The target was a PadR-family transcriptional regulator from Eubacteriales, possibly a single domain of it, and the starting design was a 92-residue helical minibinder.

Target sequence: MDNNKSNFRRGSVELMVLYLLSLRDYYGYELTQILKEQTNGVMDIPVGSLYPALYKLIDAGLISDYKMPAGKRLMRVYYHLEASGKKRLELLLKDYRETHEAINNILNYTGDEEIHE

Starting design: QLSLEELLRRLVRLRRLRRRRRRARARGEDVDEEEDDRITDLFGEYAAEYARRKAAEARAARGGDDDEEEDADEAELYFFEFRRELKREVNQ

Predicted complex (target, then binder):
């Protein structure tokens, strides 16, 4: 996996985690598996790399964590999206959509838009 | 690499430092927000490393059976409990 630690990569993890938690509460391993599987391995984030991102979100009050008995395990740590996290998610989604469109416009630029007319 | 004991010492120091900087900001002092972000990042990285090593110890005690989900669950439980203990200690 690329060890790129750019702000773009970090912002993408925050967006994806907040979005997933807007659907329901998940435990940490579950988040890593969904990220890996649903992105076809692009977002293959080891548990150890996910904890710093989760801690930042908790410290900022965007999400919270709690323990809960789950299935065959005695306890698991679940994460919950807070009201402030929902607001942050809305801003991140808007920014992502605008940025995605802008990047694609540049990537499709050929240097002479009128040549096709 | 840092020992587990040294990781714990650094985690305590970073939490205390962040608390002191928060208090300084509340008093109106000029506190660099970028440095606060760096302190939070470093705390998260040390905590993640601590959790990984505790999970590895648990795996070794099971006879070396590789269970990624169980390792993650154990690491998260240690991190969850450690954060709560650290918060109480720093706040006192």
């Amino acid at each position: 996996m690329d060890n790129n630690k750019s702000n773009f990569r970090r912002g993408s993890v925050e967006l994806m985690v907040l979005y997933l938690l807007s659907l329901r509460d998940y435990y940490g391993y579950e988040l890593t598996q969904i990220l890996k599987e649903q992105t076809n391995g692009v977002m293959d984030i080891p548990v150890g790399s996910l904890y710093p991102a989760l801690y930042k979100l908790i410290d900022a009050g965007l999400i919270s964590d709690y323990k809960m008995p789950a299935g065959k395990r005695l306890m698991r740590v679940y994460y919950h999206l807070e009201a402030s996290g929902k607001k942050r998610l809305e801003l991140l989604l808007k920014d992502y959509r605008e940025t995605h469109e802008a990047i694609n416009n540049i990537l499709n630029y050929t240097g002479d838009e009128e040549i096709h007319e | 690499q840092l020992s587990l004991e040294e990781l714990l010492r650094r985690l305590v120091r970073l939490r205390r430092l962040r608390r002191r900087r928060r208090r300084a900001r509340a008093r109106g002092e000029d506190v660099d927000e970028e440095e606060d972000d760096r302190i939070t990042d470093l705390f998260g990285e040390y905590a993640a490393e601590y959790a990984r090593r505790k999970a590895a110890e648990a795996r070794a005690a099971r006879g070396g059976d590789d269970d990624e989900e169980e390792d993650a669950d154990e690491a998260e439980l240690y991190f969850f409990e450690f954060r709560r203990e650290l918060k109480r200690e720093v706040n006192q």

The binder's third helix lay across the target's Tyr29, Tyr51 and Tyr55 and the strands bearing Asp65, Lys67 and Val77. Its second helix covered the target helix from Gly48 to Lys56, and its first reached target Asp59 with two arginines. All structures and binding effects described here were computed, not measured.

## Variant 1: position 83

The edit was arginine 83 to isoleucine, in the third helix. The arginine had rested on target Tyr55 and Ile58 and formed a salt bridge with Asp65. The result was a large predicted loss. The complex could not be modelled reliably, so the missing charge pair was only a possible cause.

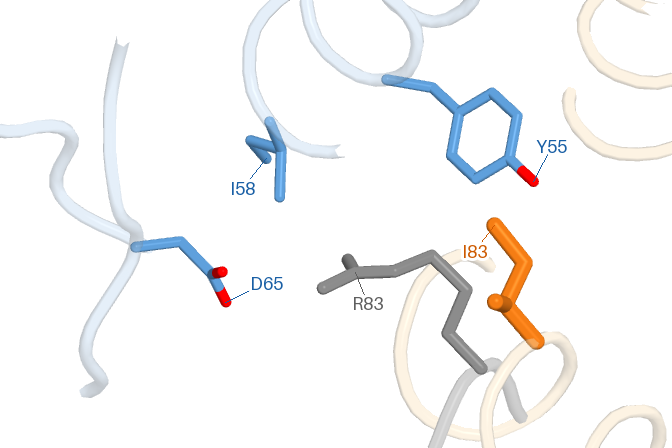
Arginine 83 to isoleucine near target Tyr55, Ile58 and Asp65, with the old side chain gray, the new one orange and target residues blue. The close-ups each come from a single predicted structure, whose polar contacts are dashed; the text follows the consensus of the predictions, so the two can differ.

## Variant 2: positions 76 and 77

Glutamate 76 to asparagine came with leucine 77 to valine. The glutamate had hydrogen-bonded to the target's Gly28 backbone and Tyr79, while the leucine touched target Lys67, Met75 and Val77. Predicted affinity fell. The asparagine traded those two bonds for one to target Tyr51, and the valine reached only target Met75. Either shorter side chain could have been responsible.

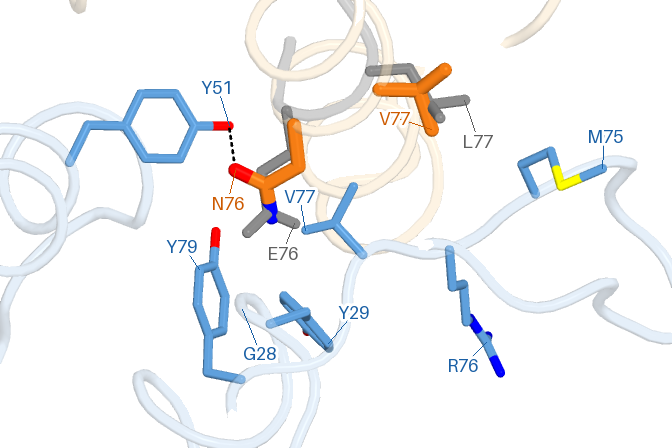
Glutamate 76 to asparagine and leucine 77 to valine, near target Gly28, Tyr51, Met75 and Val77.

## Variant 3: positions 67 and 72

This variant combined aspartate 67 to serine, in a loop grazing target Arg73, with alanine 72 to isoleucine, against target Tyr29 and Val47. It was inferior by the score. The isoleucine added packing on target Tyr51, but the serine made no lasting contact, and binder Glu70 and Asp73 let go of target Arg73. Lost charge or added bulk may have shifted this end of the helix.

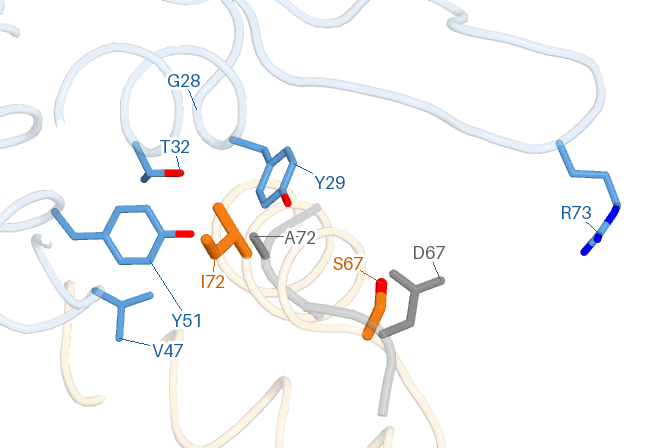
Alanine 72 to isoleucine and aspartate 67 to serine, near target Tyr29, Val47, Tyr51 and Arg73.

## Variant 4: positions 40 and 72

The edits were threonine 40 to asparagine and alanine 72 to tryptophan. The second-helix threonine had touched target Tyr55 and Lys56, and the alanine target Tyr29 and Val47. Predicted binding was reduced. The tryptophan spread onto target Gly28, Thr32, Leu50 and Tyr51, while the asparagine left target Tyr55. The large ring may have crowded the site, though its effect was not isolated.

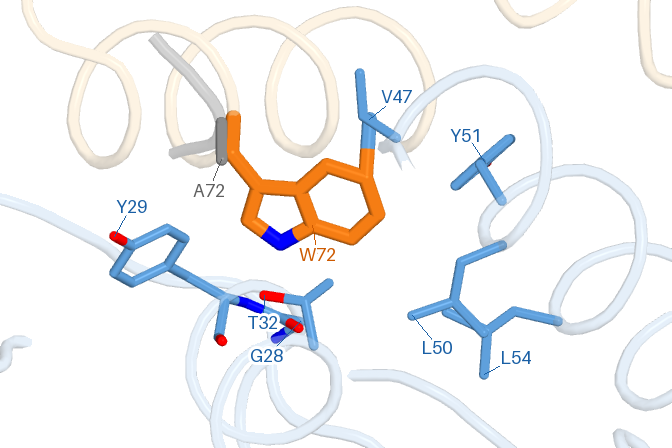
Alanine 72 to tryptophan among target Tyr29, Thr32, Val47, Leu50 and Tyr51.

## Variant 5: positions 18 and 76

Arginine 18 to lysine was paired with glutamate 76 to aspartate. The first-helix arginine had bridged to target Asp59, and the glutamate had bonded to target Gly28 and Tyr79. Predicted affinity rose, and both edits entered the current lead. The lysine kept the salt bridge; the aspartate kept both bonds and added one to target Tyr51. Binder Ala75 and Phe79 also gained contacts with that tyrosine, suggesting that the shorter acid seated the helix better, although the lysine may have contributed.

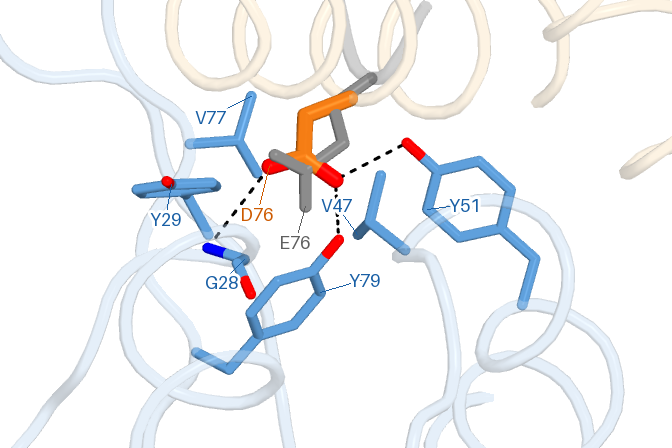
Glutamate 76 to aspartate near target Gly28, Tyr51, Val77 and Tyr79.

## Variant 6: positions 48 and 80

Next came alanine 48 to serine and phenylalanine 80 to tyrosine. The second-helix alanine had touched target Tyr51, and the phenylalanine lay over target Asp65, Tyr66, Lys67 and Val77. The pair gave a predicted gain and was carried forward. The serine added a hydrogen bond to the target's Gly48 backbone, and the tyrosine preserved the ring's contacts. Either hydroxyl could have helped, the serine's through its new bond or the tyrosine's by suiting charged surroundings.

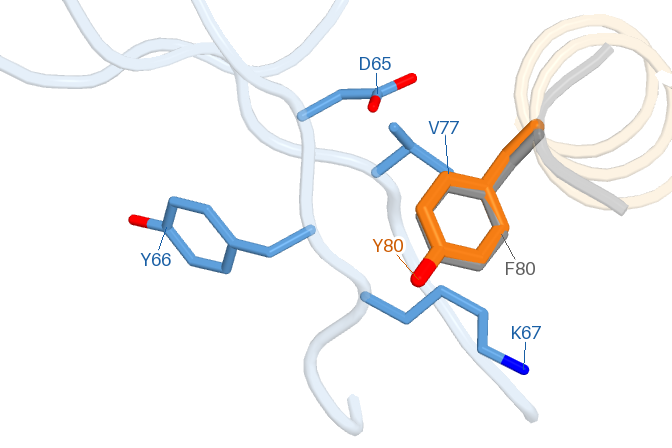
Phenylalanine 80 to tyrosine beside target Asp65, Tyr66, Lys67 and Val77.

## Variant 7: positions 76 and 80

Aspartate 76 to asparagine accompanied tyrosine 80 to threonine. The aspartate had bonded to target Gly28, Tyr51 and Tyr79, and the tyrosine had covered the target strands. Predicted affinity fell sharply. The asparagine's side chain kept only the bond to target Tyr79, and the threonine touched only target Val77. Both a polar anchor and a broad packing surface had probably been weakened.

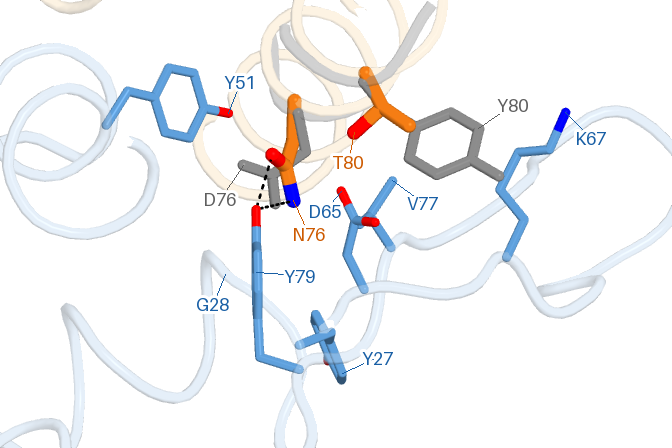
Aspartate 76 to asparagine and tyrosine 80 to threonine, near target Gly28, Tyr51, Lys67 and Val77.

## Variant 8: positions 73 and 76

The edits were aspartate 73 to asparagine and aspartate 76 to asparagine. The former residue had formed salt bridges with target Arg73 and Arg76, and the latter had bonded to target Gly28, Tyr51 and Tyr79. This variant was inferior by the score. Binder Asn73 merely brushed the target, and binder Asn76 lost the bonds to target Gly28 and Tyr51. Either missing carboxylate might have explained the result.

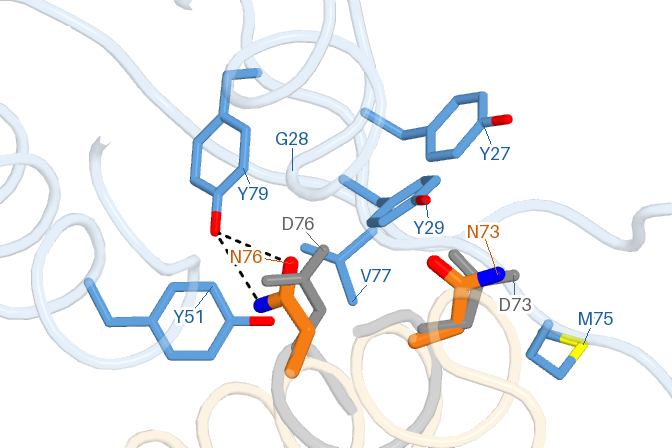
Aspartate 76 to asparagine and aspartate 73 to asparagine, near target Gly28, Tyr29, Tyr51 and Tyr79.

## Variant 9: position 52

Arginine 52 to isoleucine altered a second-helix residue that had touched target Gly48 and bonded to its backbone. Predicted binding was improved, and this became the current lead. The isoleucine kept only the packing, and binder Asp76 lost its bond to target Tyr79. The contacts did not explain the gain; perhaps a compact nonpolar group suited the exposed glycine backbone better than a long, charged one.

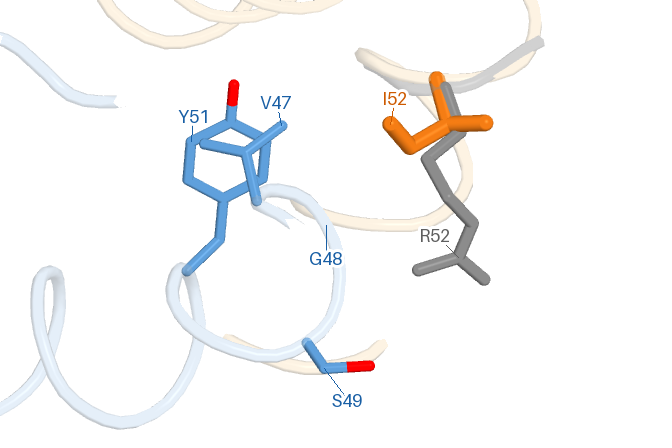
Arginine 52 to isoleucine near target Val47, Gly48, Ser49 and Tyr51.

## Variant 10: positions 37 and 76

Aspartate 37 to glutamate, at a second-helix site without stable target contact, was joined by aspartate 76 to asparagine, at the residue bonding to target Gly28 and Tyr51. A predicted loss followed. The glutamate also found no partner, while the asparagine exchanged those bonds for one to target Tyr79, making it the likelier cause.

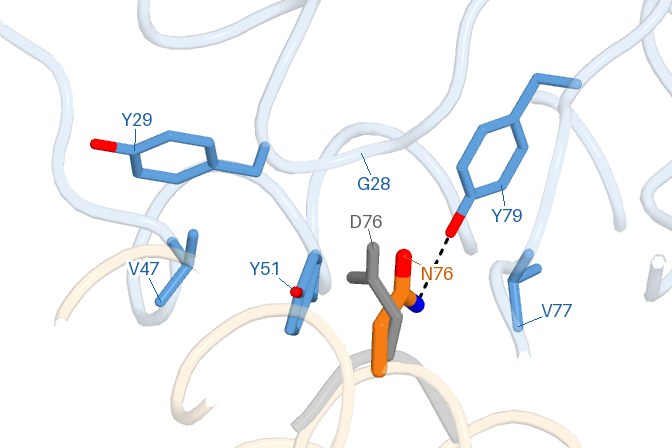
Aspartate 76 to asparagine near target Gly28, Tyr51, Val77 and Tyr79.

## Variant 11: position 83

Arginine 83 to isoleucine was tried on the current lead, where the arginine touched target Tyr55 and paired with Asp65. Predicted binding was reduced. The isoleucine still met target Tyr55, but the salt bridge was gone and binder Glu81 stopped packing against target Lys67. Nonpolar contact apparently could not replace the arginine's reach and charge.

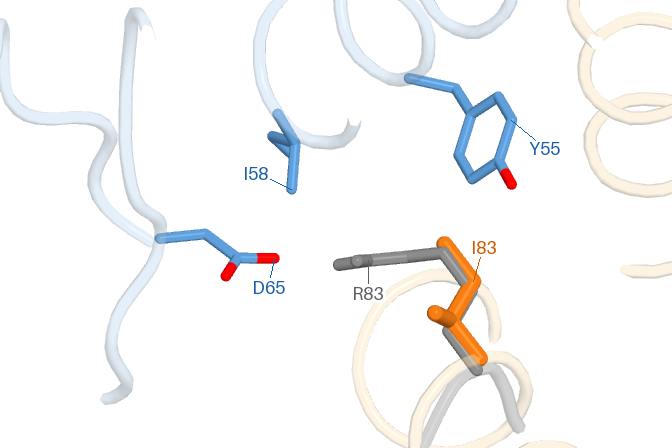
Arginine 83 to isoleucine beside target Tyr55, Ile58 and Asp65.

## Variant 12: position 73

Aspartate 73 to asparagine, alone, replaced a residue that formed a salt bridge with target Arg76. Predicted binding was essentially unchanged, and the edit was not kept. The asparagine only skimmed the target, so this bridge seemed dispensable, possibly because binder Glu69 paired with the same arginine.

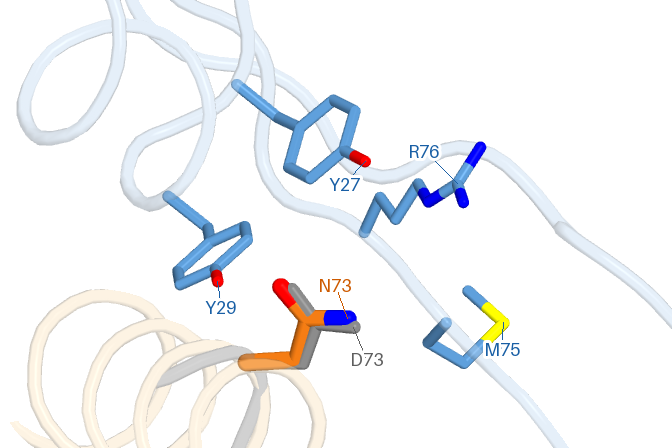
Aspartate 73 to asparagine near target Tyr27, Tyr29, Met75 and Arg76.

## Variant 13: position 76

Aspartate 76 to asparagine, alone, tested the side chain bonded to target Gly28 and Tyr51. Predicted affinity fell steeply. Both side-chain bonds disappeared, and a new one to target Tyr79 did not compensate. A carboxylate accepts hydrogen bonds through both oxygens, whereas an amide has just one, which probably explains why no asparagine here held the target's Gly28 backbone. Why variant 10 suffered less was unclear.

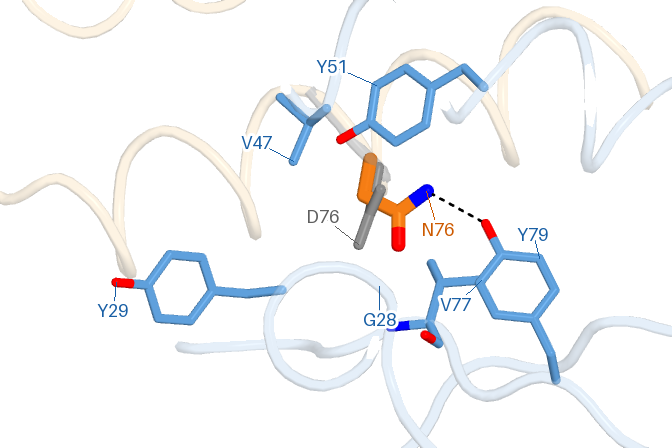
Aspartate 76 to asparagine among target Gly28, Tyr29, Tyr51 and Tyr79.

## Variant 14: position 41

Aspartate 41 to serine changed a second-helix residue that by now only grazed target Lys56. The variant was about level by the score, and the current lead stood. The serine made no persistent contact, consistent with a peripheral position that contributed little.

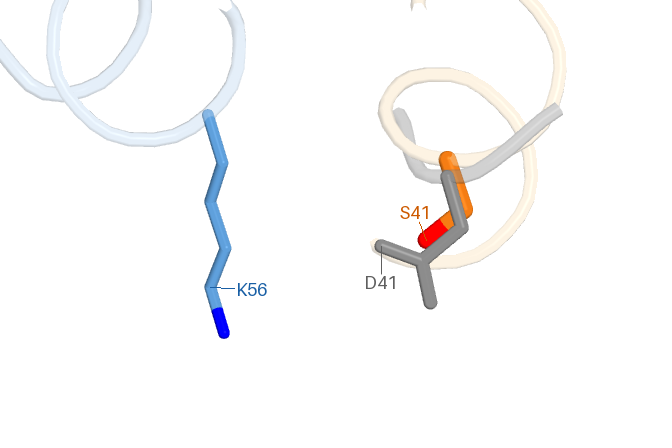
Aspartate 41 to serine near target Lys56.

## Variant 15: position 69

Glutamate 69 to aspartate shortened a third-helix residue that had bonded to target Tyr27, touched Tyr29 and bridged to Arg76. The outcome was a predicted loss. Only the contact with target Tyr29 survived, so the same charge on a shorter arm probably fell short of its polar partners.

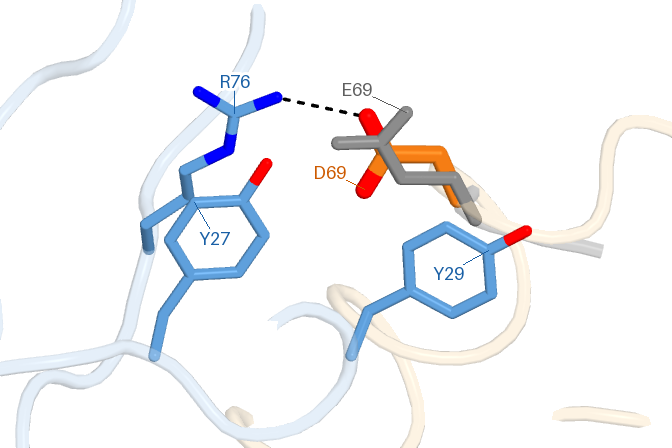
Glutamate 69 to aspartate near target Tyr27, Tyr29 and Arg76.

## Variant 16: position 79

Phenylalanine 79 to methionine replaced a third-helix ring that lay against target Tyr51 and Tyr55. Predicted affinity fell. The methionine retained only target Tyr51, suggesting that a flat aromatic surface spanned the two tyrosines better than a flexible chain.

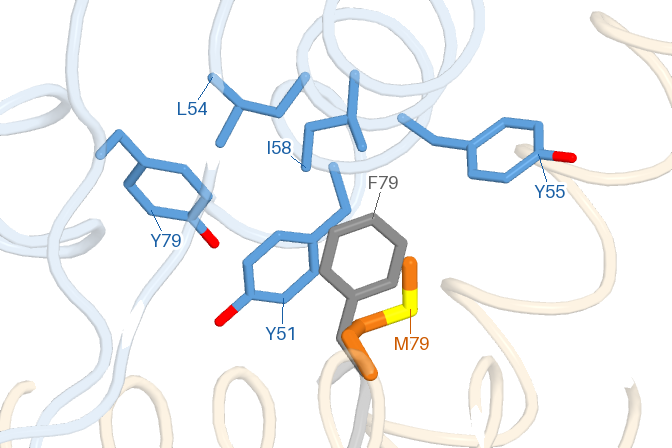
Phenylalanine 79 to methionine beside target Tyr51, Leu54, Tyr55 and Ile58.

## Variant 17: position 83

Arginine 83 to valine altered the residue touching target Tyr55 and paired with Asp65. Predicted binding was greatly reduced. Like isoleucine, valine kept the tyrosine contact without the salt bridge, and binder Glu81 lost its packing on target Lys67. Both residues are also β-branched, which may have disfavored the helix.

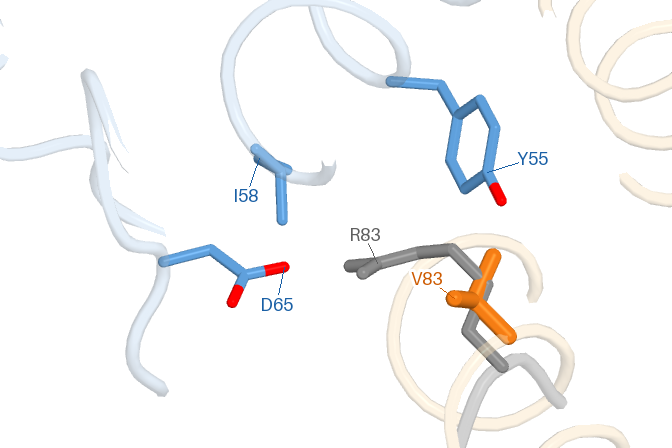
Arginine 83 to valine beside target Tyr55, Ile58 and Asp65.

## The final design and its interface

The best design was variant 9, which carried Lys18, Ser48, Ile52, Asp76 and Tyr80. It showed a large predicted gain over the start and a confidently modelled interface.

Final design: QLSLEELLRRLVRLRRLKRRRRRARARGEDVDEEEDDRITDLFGEYASEYAIRKAAEARAARGGDDDEEEDADEADLYFYEFRRELKREVNQ

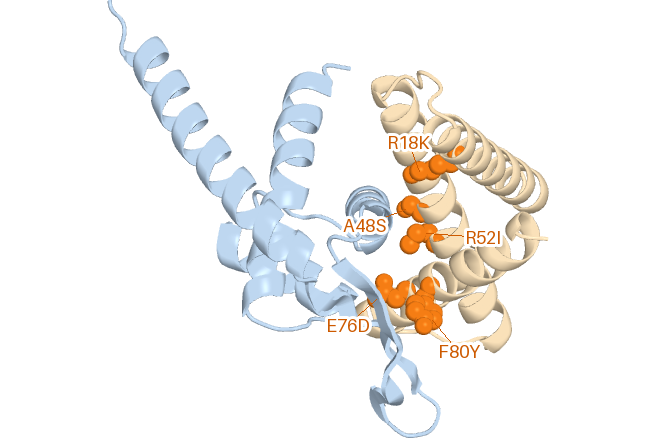
The final complex, with the target pale blue, the binder pale orange and side chains differing from the start as orange spheres.

The predictions favored an interface carried by the binder's third helix. They preferred aspartate at 76 for the target's Gly28 backbone and Tyr51, the longer glutamate at 69 for target Tyr27 and Arg76, an aromatic ring at 79 across target Tyr51 and Tyr55, and arginine at 83 for target Asp65. In the second helix, isoleucine at 52 was preferred to arginine against target Gly48.

Support for Lys18, Ser48 and Tyr80 in the binder, and for keeping Thr40, a small Ala72 and Leu77, came only from paired edits. The binder's charges at 41 and 73 appeared optional. The changes most clearly disfavored were an amide at 76, a short branched hydrophobe at 83, a shorter acid at 69 and methionine in place of the ring at 79.